Scientist: The target is a bacterial YbjN domain-containing protein, with this sequence: MSMALAHEEDFVINPLDLIEQFVTANDWAFDRRSDDELAVEMPGKWCNYSLYFAWREDMGAMHFTCAFDMKVPSGKHPVICELLAAINEKLWLGHFGLWDDEGVPMFRHTSLVRGTEGLSPEQVEDLMDIALTECERFYPAFQFVIWGGKSAKDAVACSLLDTVGEA

The starting design is an 81-residue minibinder: SKEALAQALLRFLEEKRQRSVDNGVPLDSDLVQYIEAWIAIVGNPEVGLSKRYLRSIWEVVEELVAKYDKRVARERAARGQ

Where does it sit?

Colleague: Its second and third helices lie against a site formed by the target's loop around K45 and W46, a helical stretch from Y139 to W147, and another around C158 and L161. All structures and outcomes here are computed predictions, untested by experiment. Each trial is compared with the parent, the best design so far.

Scientist: The first trial is E46D, in a binder loop, where the glutamate only grazes target W147. What happens?

Colleague: It ranks level with the parent, which stays. The shorter aspartate has no lasting contact with the target, so that light touch probably contributes little.

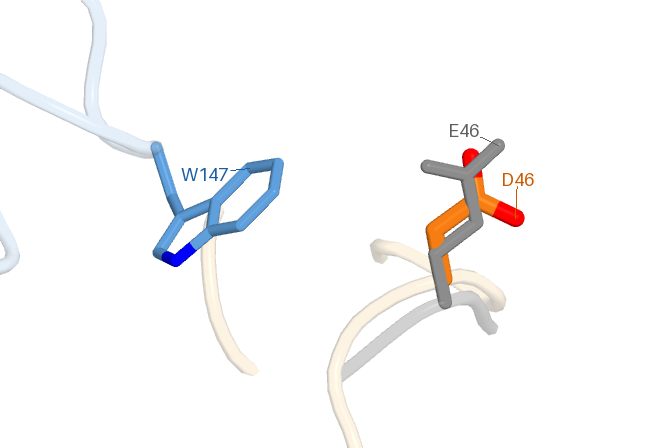
E46D beside target W147, with the old side chain gray, the new one orange and target residues blue. The close-ups each come from a single predicted structure, whose polar contacts are dashed; the discussion ignores those that don't recur across predictions.

Scientist: What about R52Q/S56Y/V60L, in helix 3? R52 rests on target C47 and hydrogen-bonds to target N48. S56 and V60 both meet target K45 and W46, with the serine hydrogen-bonding to that lysine's backbone.

Colleague: That ranks far lower, and the binder cannot be placed reliably. Lost hydrogen bonds or crowding of the target's loop could be responsible, but the changes cannot be judged separately.

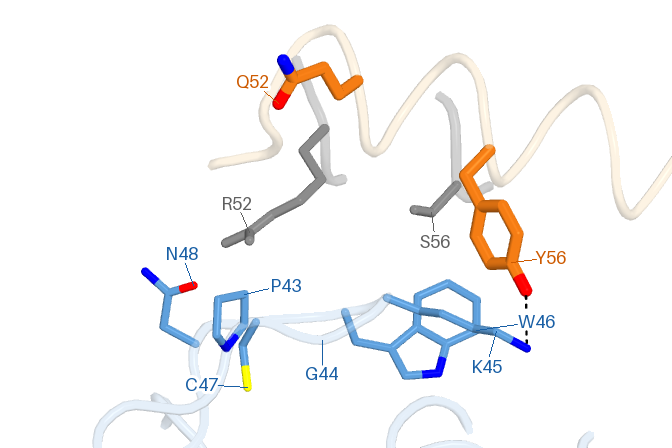
S56Y and R52Q beside target residues P43 through N48.

Scientist: And I57R/K70R/R71P? I57 brushes target W46, R71 brushes target V164, and K70 has no stable partner on the target.

Colleague: It ranks lower, with an uncertain binding position. Proline may disrupt helix 3, or arginine may suit position 57 poorly; neither is tested alone.

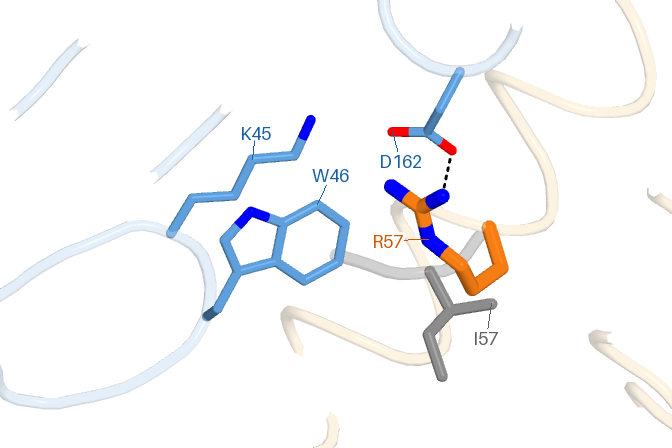
I57R with target K45, W46 and D162.

Scientist: Y53I replaces a helix 3 tyrosine that lies against target W46 and Y139 and hydrogen-bonds to target Q143. How does it fare?

Colleague: It ranks far higher and becomes the parent. Isoleucine only skims target W46 and Y139, but contacts appear elsewhere: binder D30 with target A157, binder W38 with target Q143, and binder R52 with target K45. Removing the bulky ring may let the binder settle more closely.

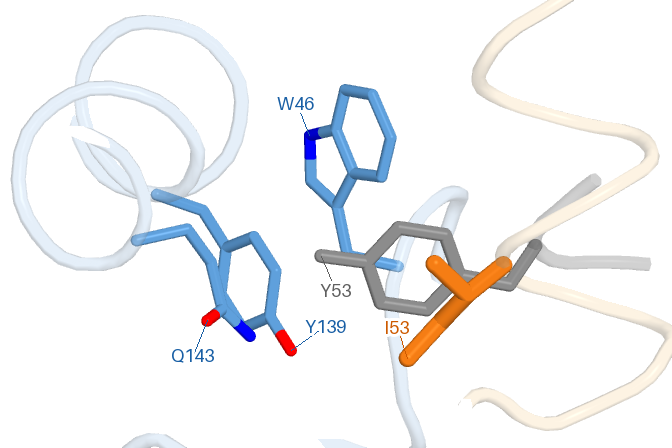
Y53I among target W46, Y139 and Q143.

Scientist: In helix 2, A37 sits against target F144 and K150. What does A37R do?

Colleague: The design ranks far lower. Arginine keeps those neighbours and reaches target C158, but brings its positive charge close to target K150, while binder D30 loses target A157. Repulsion and added bulk are plausible causes.

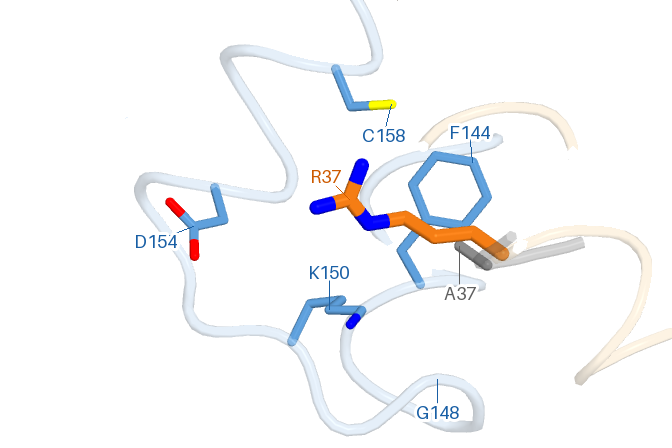
A37R with target F144, G148, K150, D154 and C158.

Scientist: Consider D28G/A37V/I41K. Loop residue D28 grazes target L161, A37 meets target F144 and K150, and I41 nestles against target Q143, F144, W147 and G148.

Colleague: This ranks far lower and gives no dependable arrangement of the complex. Burying a charged lysine against aromatic rings could be costly, though the larger valine or the flexible glycine may contribute.

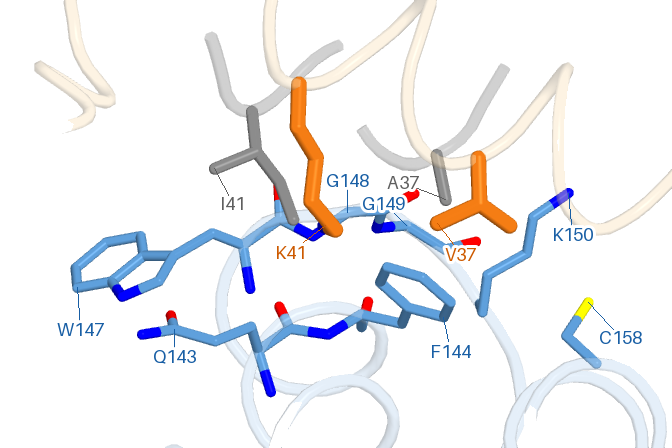
I41K and A37V laid onto the parent's pose, near target Q143, F144, W147 and K150.

Scientist: How about Q33Y/W38I/L64Y? Q33 hydrogen-bonds to target K150, W38 contacts target W46, P140, Q143 and F144, and L64 leans on target L161 and D162.

Colleague: It ranks far below the parent, and its placement is unresolved. The binder's tryptophan spans the target's loop and helix, a gap isoleucine probably cannot fill, but either new tyrosine might also interfere.

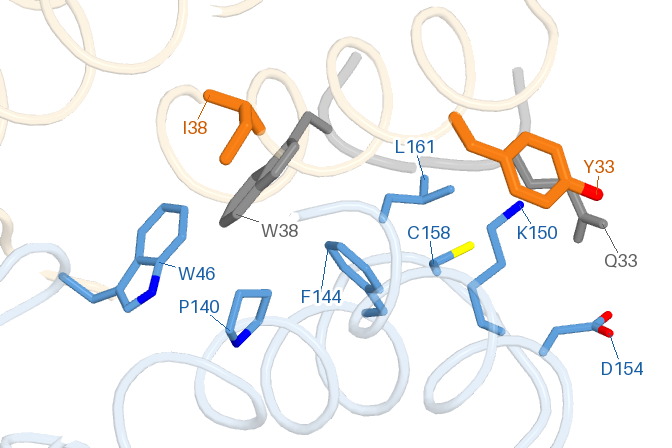
W38I and Q33Y near target W46, P140, F144 and K150.

Scientist: V47, in the binder's loop, touches target W147. What comes of V47M?

Colleague: A lower rank. Methionine still touches that tryptophan, while binder R52 loses a hydrogen bond to the backbone of target G44. Perhaps the longer side chain nudges the nearby start of helix 3.

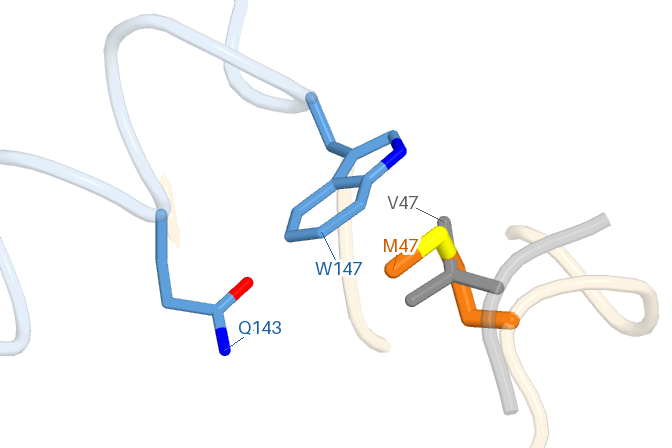
V47M beside target Q143 and W147.

Scientist: Y34L changes a helix 2 tyrosine lying across target F144, C158 and L161. Where does that rank?

Colleague: Far lower. Leucine reaches the same residues, although binder D30 loses target A157. A broad, flat ring probably covers this hydrophobic patch more fully than a small branched side chain.

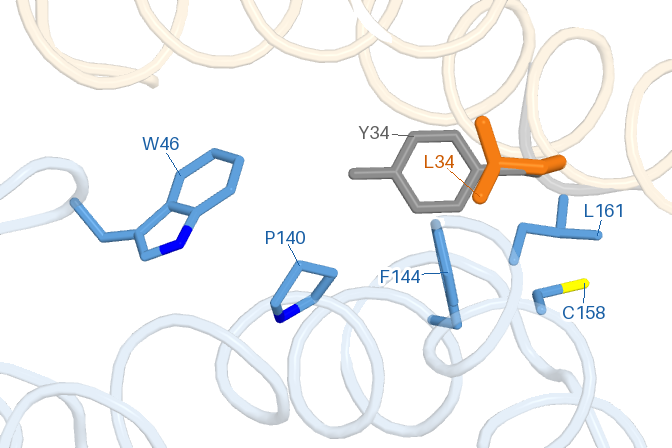
Y34L with target W46, P140, F144, C158 and L161.

Scientist: And S56E? The serine contacts target K45 and W46 and hydrogen-bonds to the lysine's backbone.

Colleague: That variant ranks far lower. Glutamate still touches target K45, but loses the hydrogen bond and the contact with target W46. Other contacts rearrange, with binder R52 switching from the backbone of target G44 to that of target K45. A nearby lysine might seem to invite an acid, but charged glutamate cannot donate a hydrogen bond to a backbone carbonyl, which may matter more.

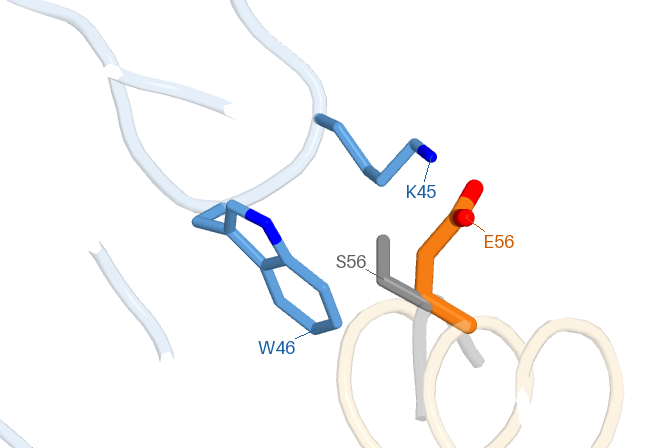
S56E beside target K45 and W46.

Scientist: Take I41R/V47F/R52T. I41 meets target Q143, F144, W147 and G148, and V47 shares that tryptophan. R52 lies along target K45 and C47, hydrogen-bonding to target N48 and the backbones of target G44 and C47.

Colleague: Together they rank far lower, leaving no trustworthy pose. Threonine is probably too short for arginine's hydrogen bonds, and the other changes add charge and bulk near target W147. Any of these could matter.

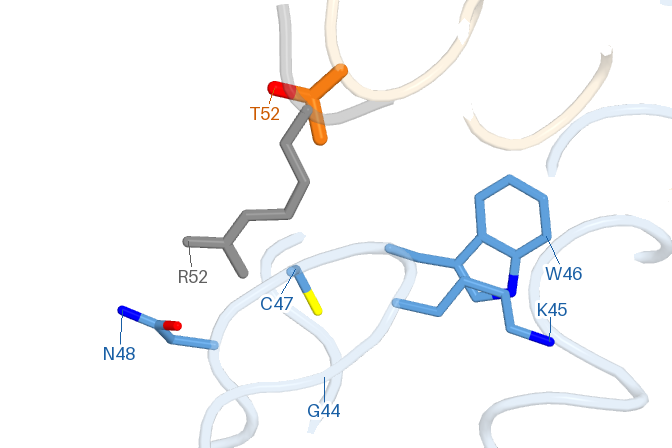
R52T laid onto the parent's pose, beside target residues G44 through N48.

Scientist: D30, in helix 2, rests against target A157 and L161. What does D30N give?

Colleague: Essentially the same rank, so it is not kept. Asparagine has the same neighbours, suggesting that the negative charge is dispensable.

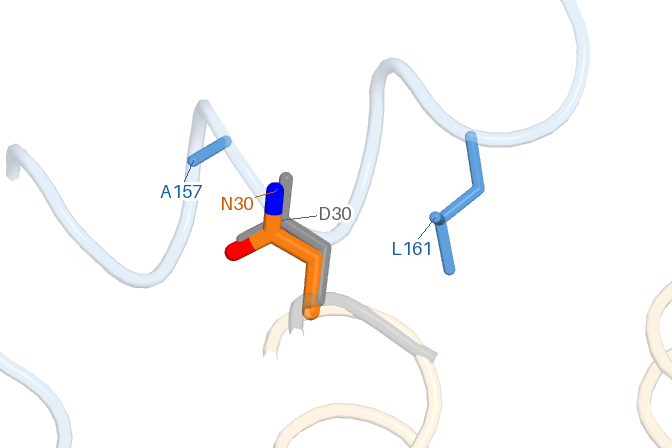
D30N with target A157 and L161.

Scientist: I41V shortens the side chain facing target Q143, F144, W147 and G148. How does it compare?

Colleague: It ranks higher, and joins Y53I in the parent. Valine keeps all those partners except target G148, which binder A40 now touches. Binder N44 gains a hydrogen bond to the backbone of target W147, and binder E46 settles against that residue, though D30 loses target A157 and R52 loses target K45. The smaller hydrophobic side chain may let the binder's loop draw closer.

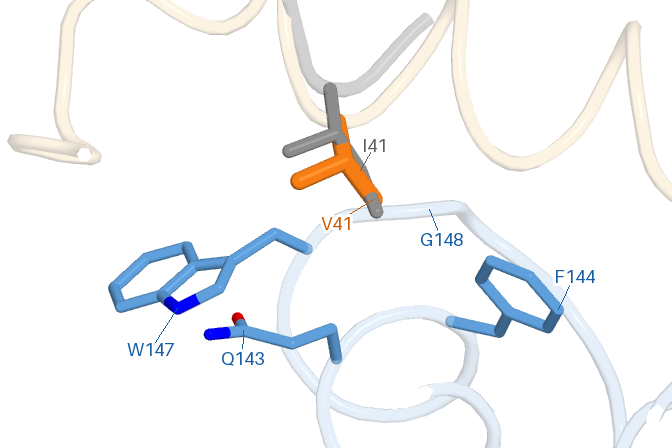
I41V among target Q143, F144, W147 and G148.

Scientist: What about Y34W, at the tyrosine covering target F144, C158 and L161?

Colleague: Tryptophan ranks lower. It keeps target F144 and C158 and reaches target P140, but gives up target L161. Taken with the leucine result, this suggests that the patch favors tyrosine's shape over hydrophobic bulk as such.

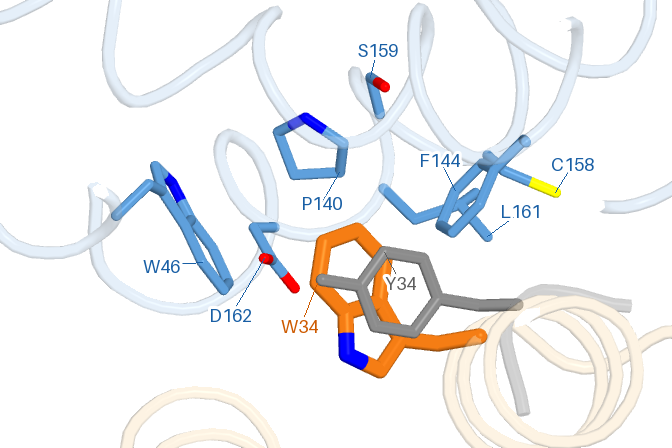
Y34W near target P140, F144, C158 and L161.

Scientist: In the current parent, A37 touches target F144, V47 touches target W147, and I53 touches target W46. What happens with A37G/V47A/I53L?

Colleague: The combination ranks higher, and all three changes carry forward. Glycine only skims target F144, G148 and K150, alanine retains target W147, and leucine lies against target Y139. Binder D30 gains target C158, binder Y34 gains target P140, and the backbone of binder Q33 hydrogen-bonds to target K150. Smaller side chains may allow helix 2 a closer approach, but no single change can take the credit.

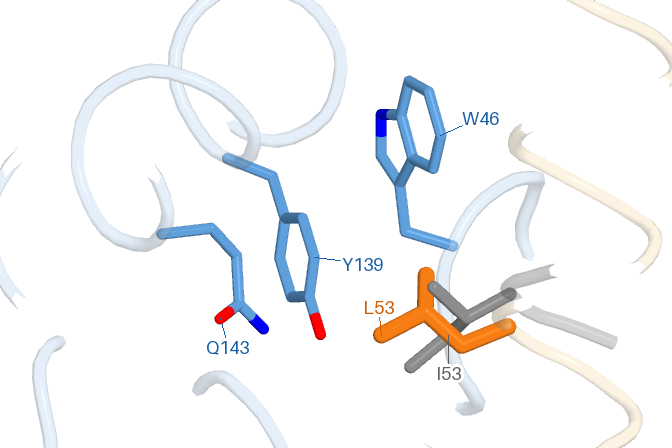
I53L with target W46, Y139 and Q143.

Scientist: S56 now touches target W46 and hydrogen-bonds to the backbone of target K45. And S56R?

Colleague: The rank hardly moves, so serine stays. Arginine preserves the backbone hydrogen bond and lies against both residues. Set beside glutamate, it suggests that donating this bond matters more than being small, at least for a flexible side chain.

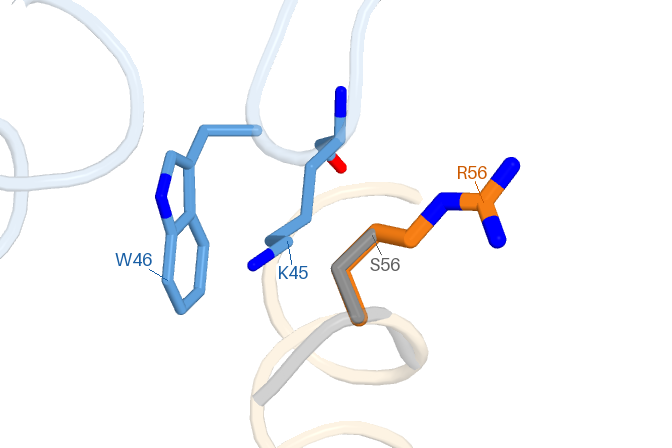
S56R beside target K45 and W46.

Scientist: How does D30P fare, with the aspartate now resting on target C158?

Colleague: It ranks about even and is not adopted. Proline makes only glancing contact with target C158 and L161. This position seems to contribute little, and proline is often tolerated near the start of a helix.

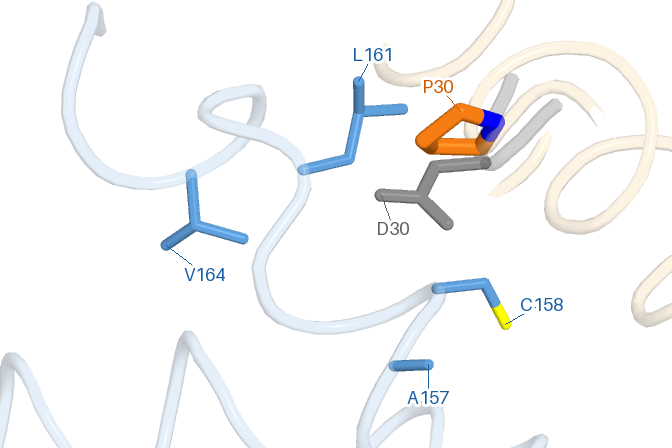
D30P with target A157, C158, L161 and V164.

Scientist: And I57T, where the isoleucine just brushes target W46?

Colleague: It ranks alongside the parent, which is retained. Threonine touches that tryptophan just as lightly. Binder R52 gains a hydrogen bond to the backbone of target C47 and binder S56 gains contact with target K45, while binder R71 loses its bond to the backbone of target G165. These shifts may offset each other.

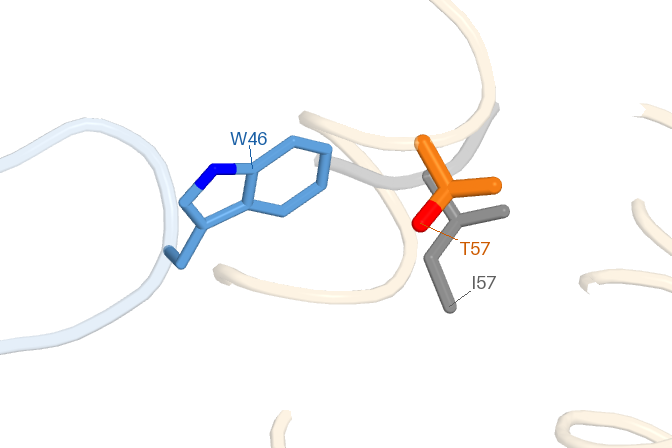
I57T beside target W46.

Scientist: Which design is best overall?

Colleague: The one carrying A37G/I41V/V47A/Y53L relative to the start. It ranks far higher than the starting design, and its interface is predicted with confidence. Its sequence is: SKEALAQALLRFLEEKRQRSVDNGVPLDSDLVQYIEGWIAVVGNPEAGLSKRLLRSIWEVVEELVAKYDKRVARERAARGQ

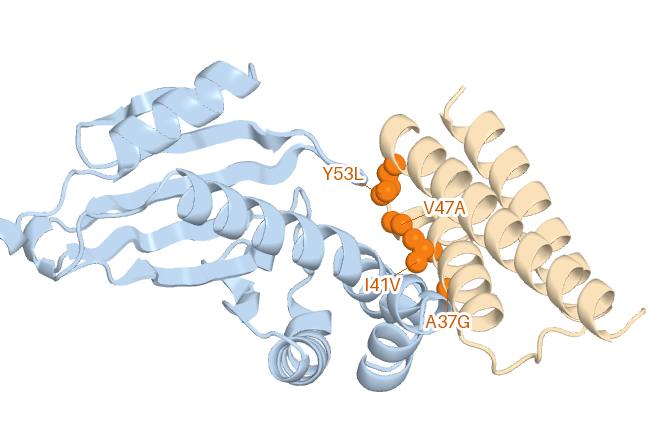
The whole final complex, with the target pale blue, the binder pale orange and side chains that differ from the start as orange spheres.

Scientist: So what does this target want from a binder?

Colleague: The predictions favor aromatic side chains on helix 2, with compact neighbours. Binder Y34 covers target P140, F144, C158 and L161, and outranks both leucine and tryptophan. Binder W38 bridges target W46 and F144, though it is never changed alone. Valine suits binder position 41, against target F144 and W147. Glycine at 37 and alanine at 47 are favored too, but only as tested together with leucine at 53.

On helix 3, they favor an aliphatic residue over tyrosine at 53, and hydrogen-bond donors facing the target's loop: serine or arginine at 56, and probably arginine at 52, which is only replaced in combinations. Binder V60, L64 and Y68 add hydrophobic contact around target W46 and L161, while binder positions 30, 46 and 57 tolerate some variation.

The predictions argue against an acid at binder position 56, a long side chain at 47, a bulky positive residue at 37 beside target K150 and, less certainly, a positive charge at 41.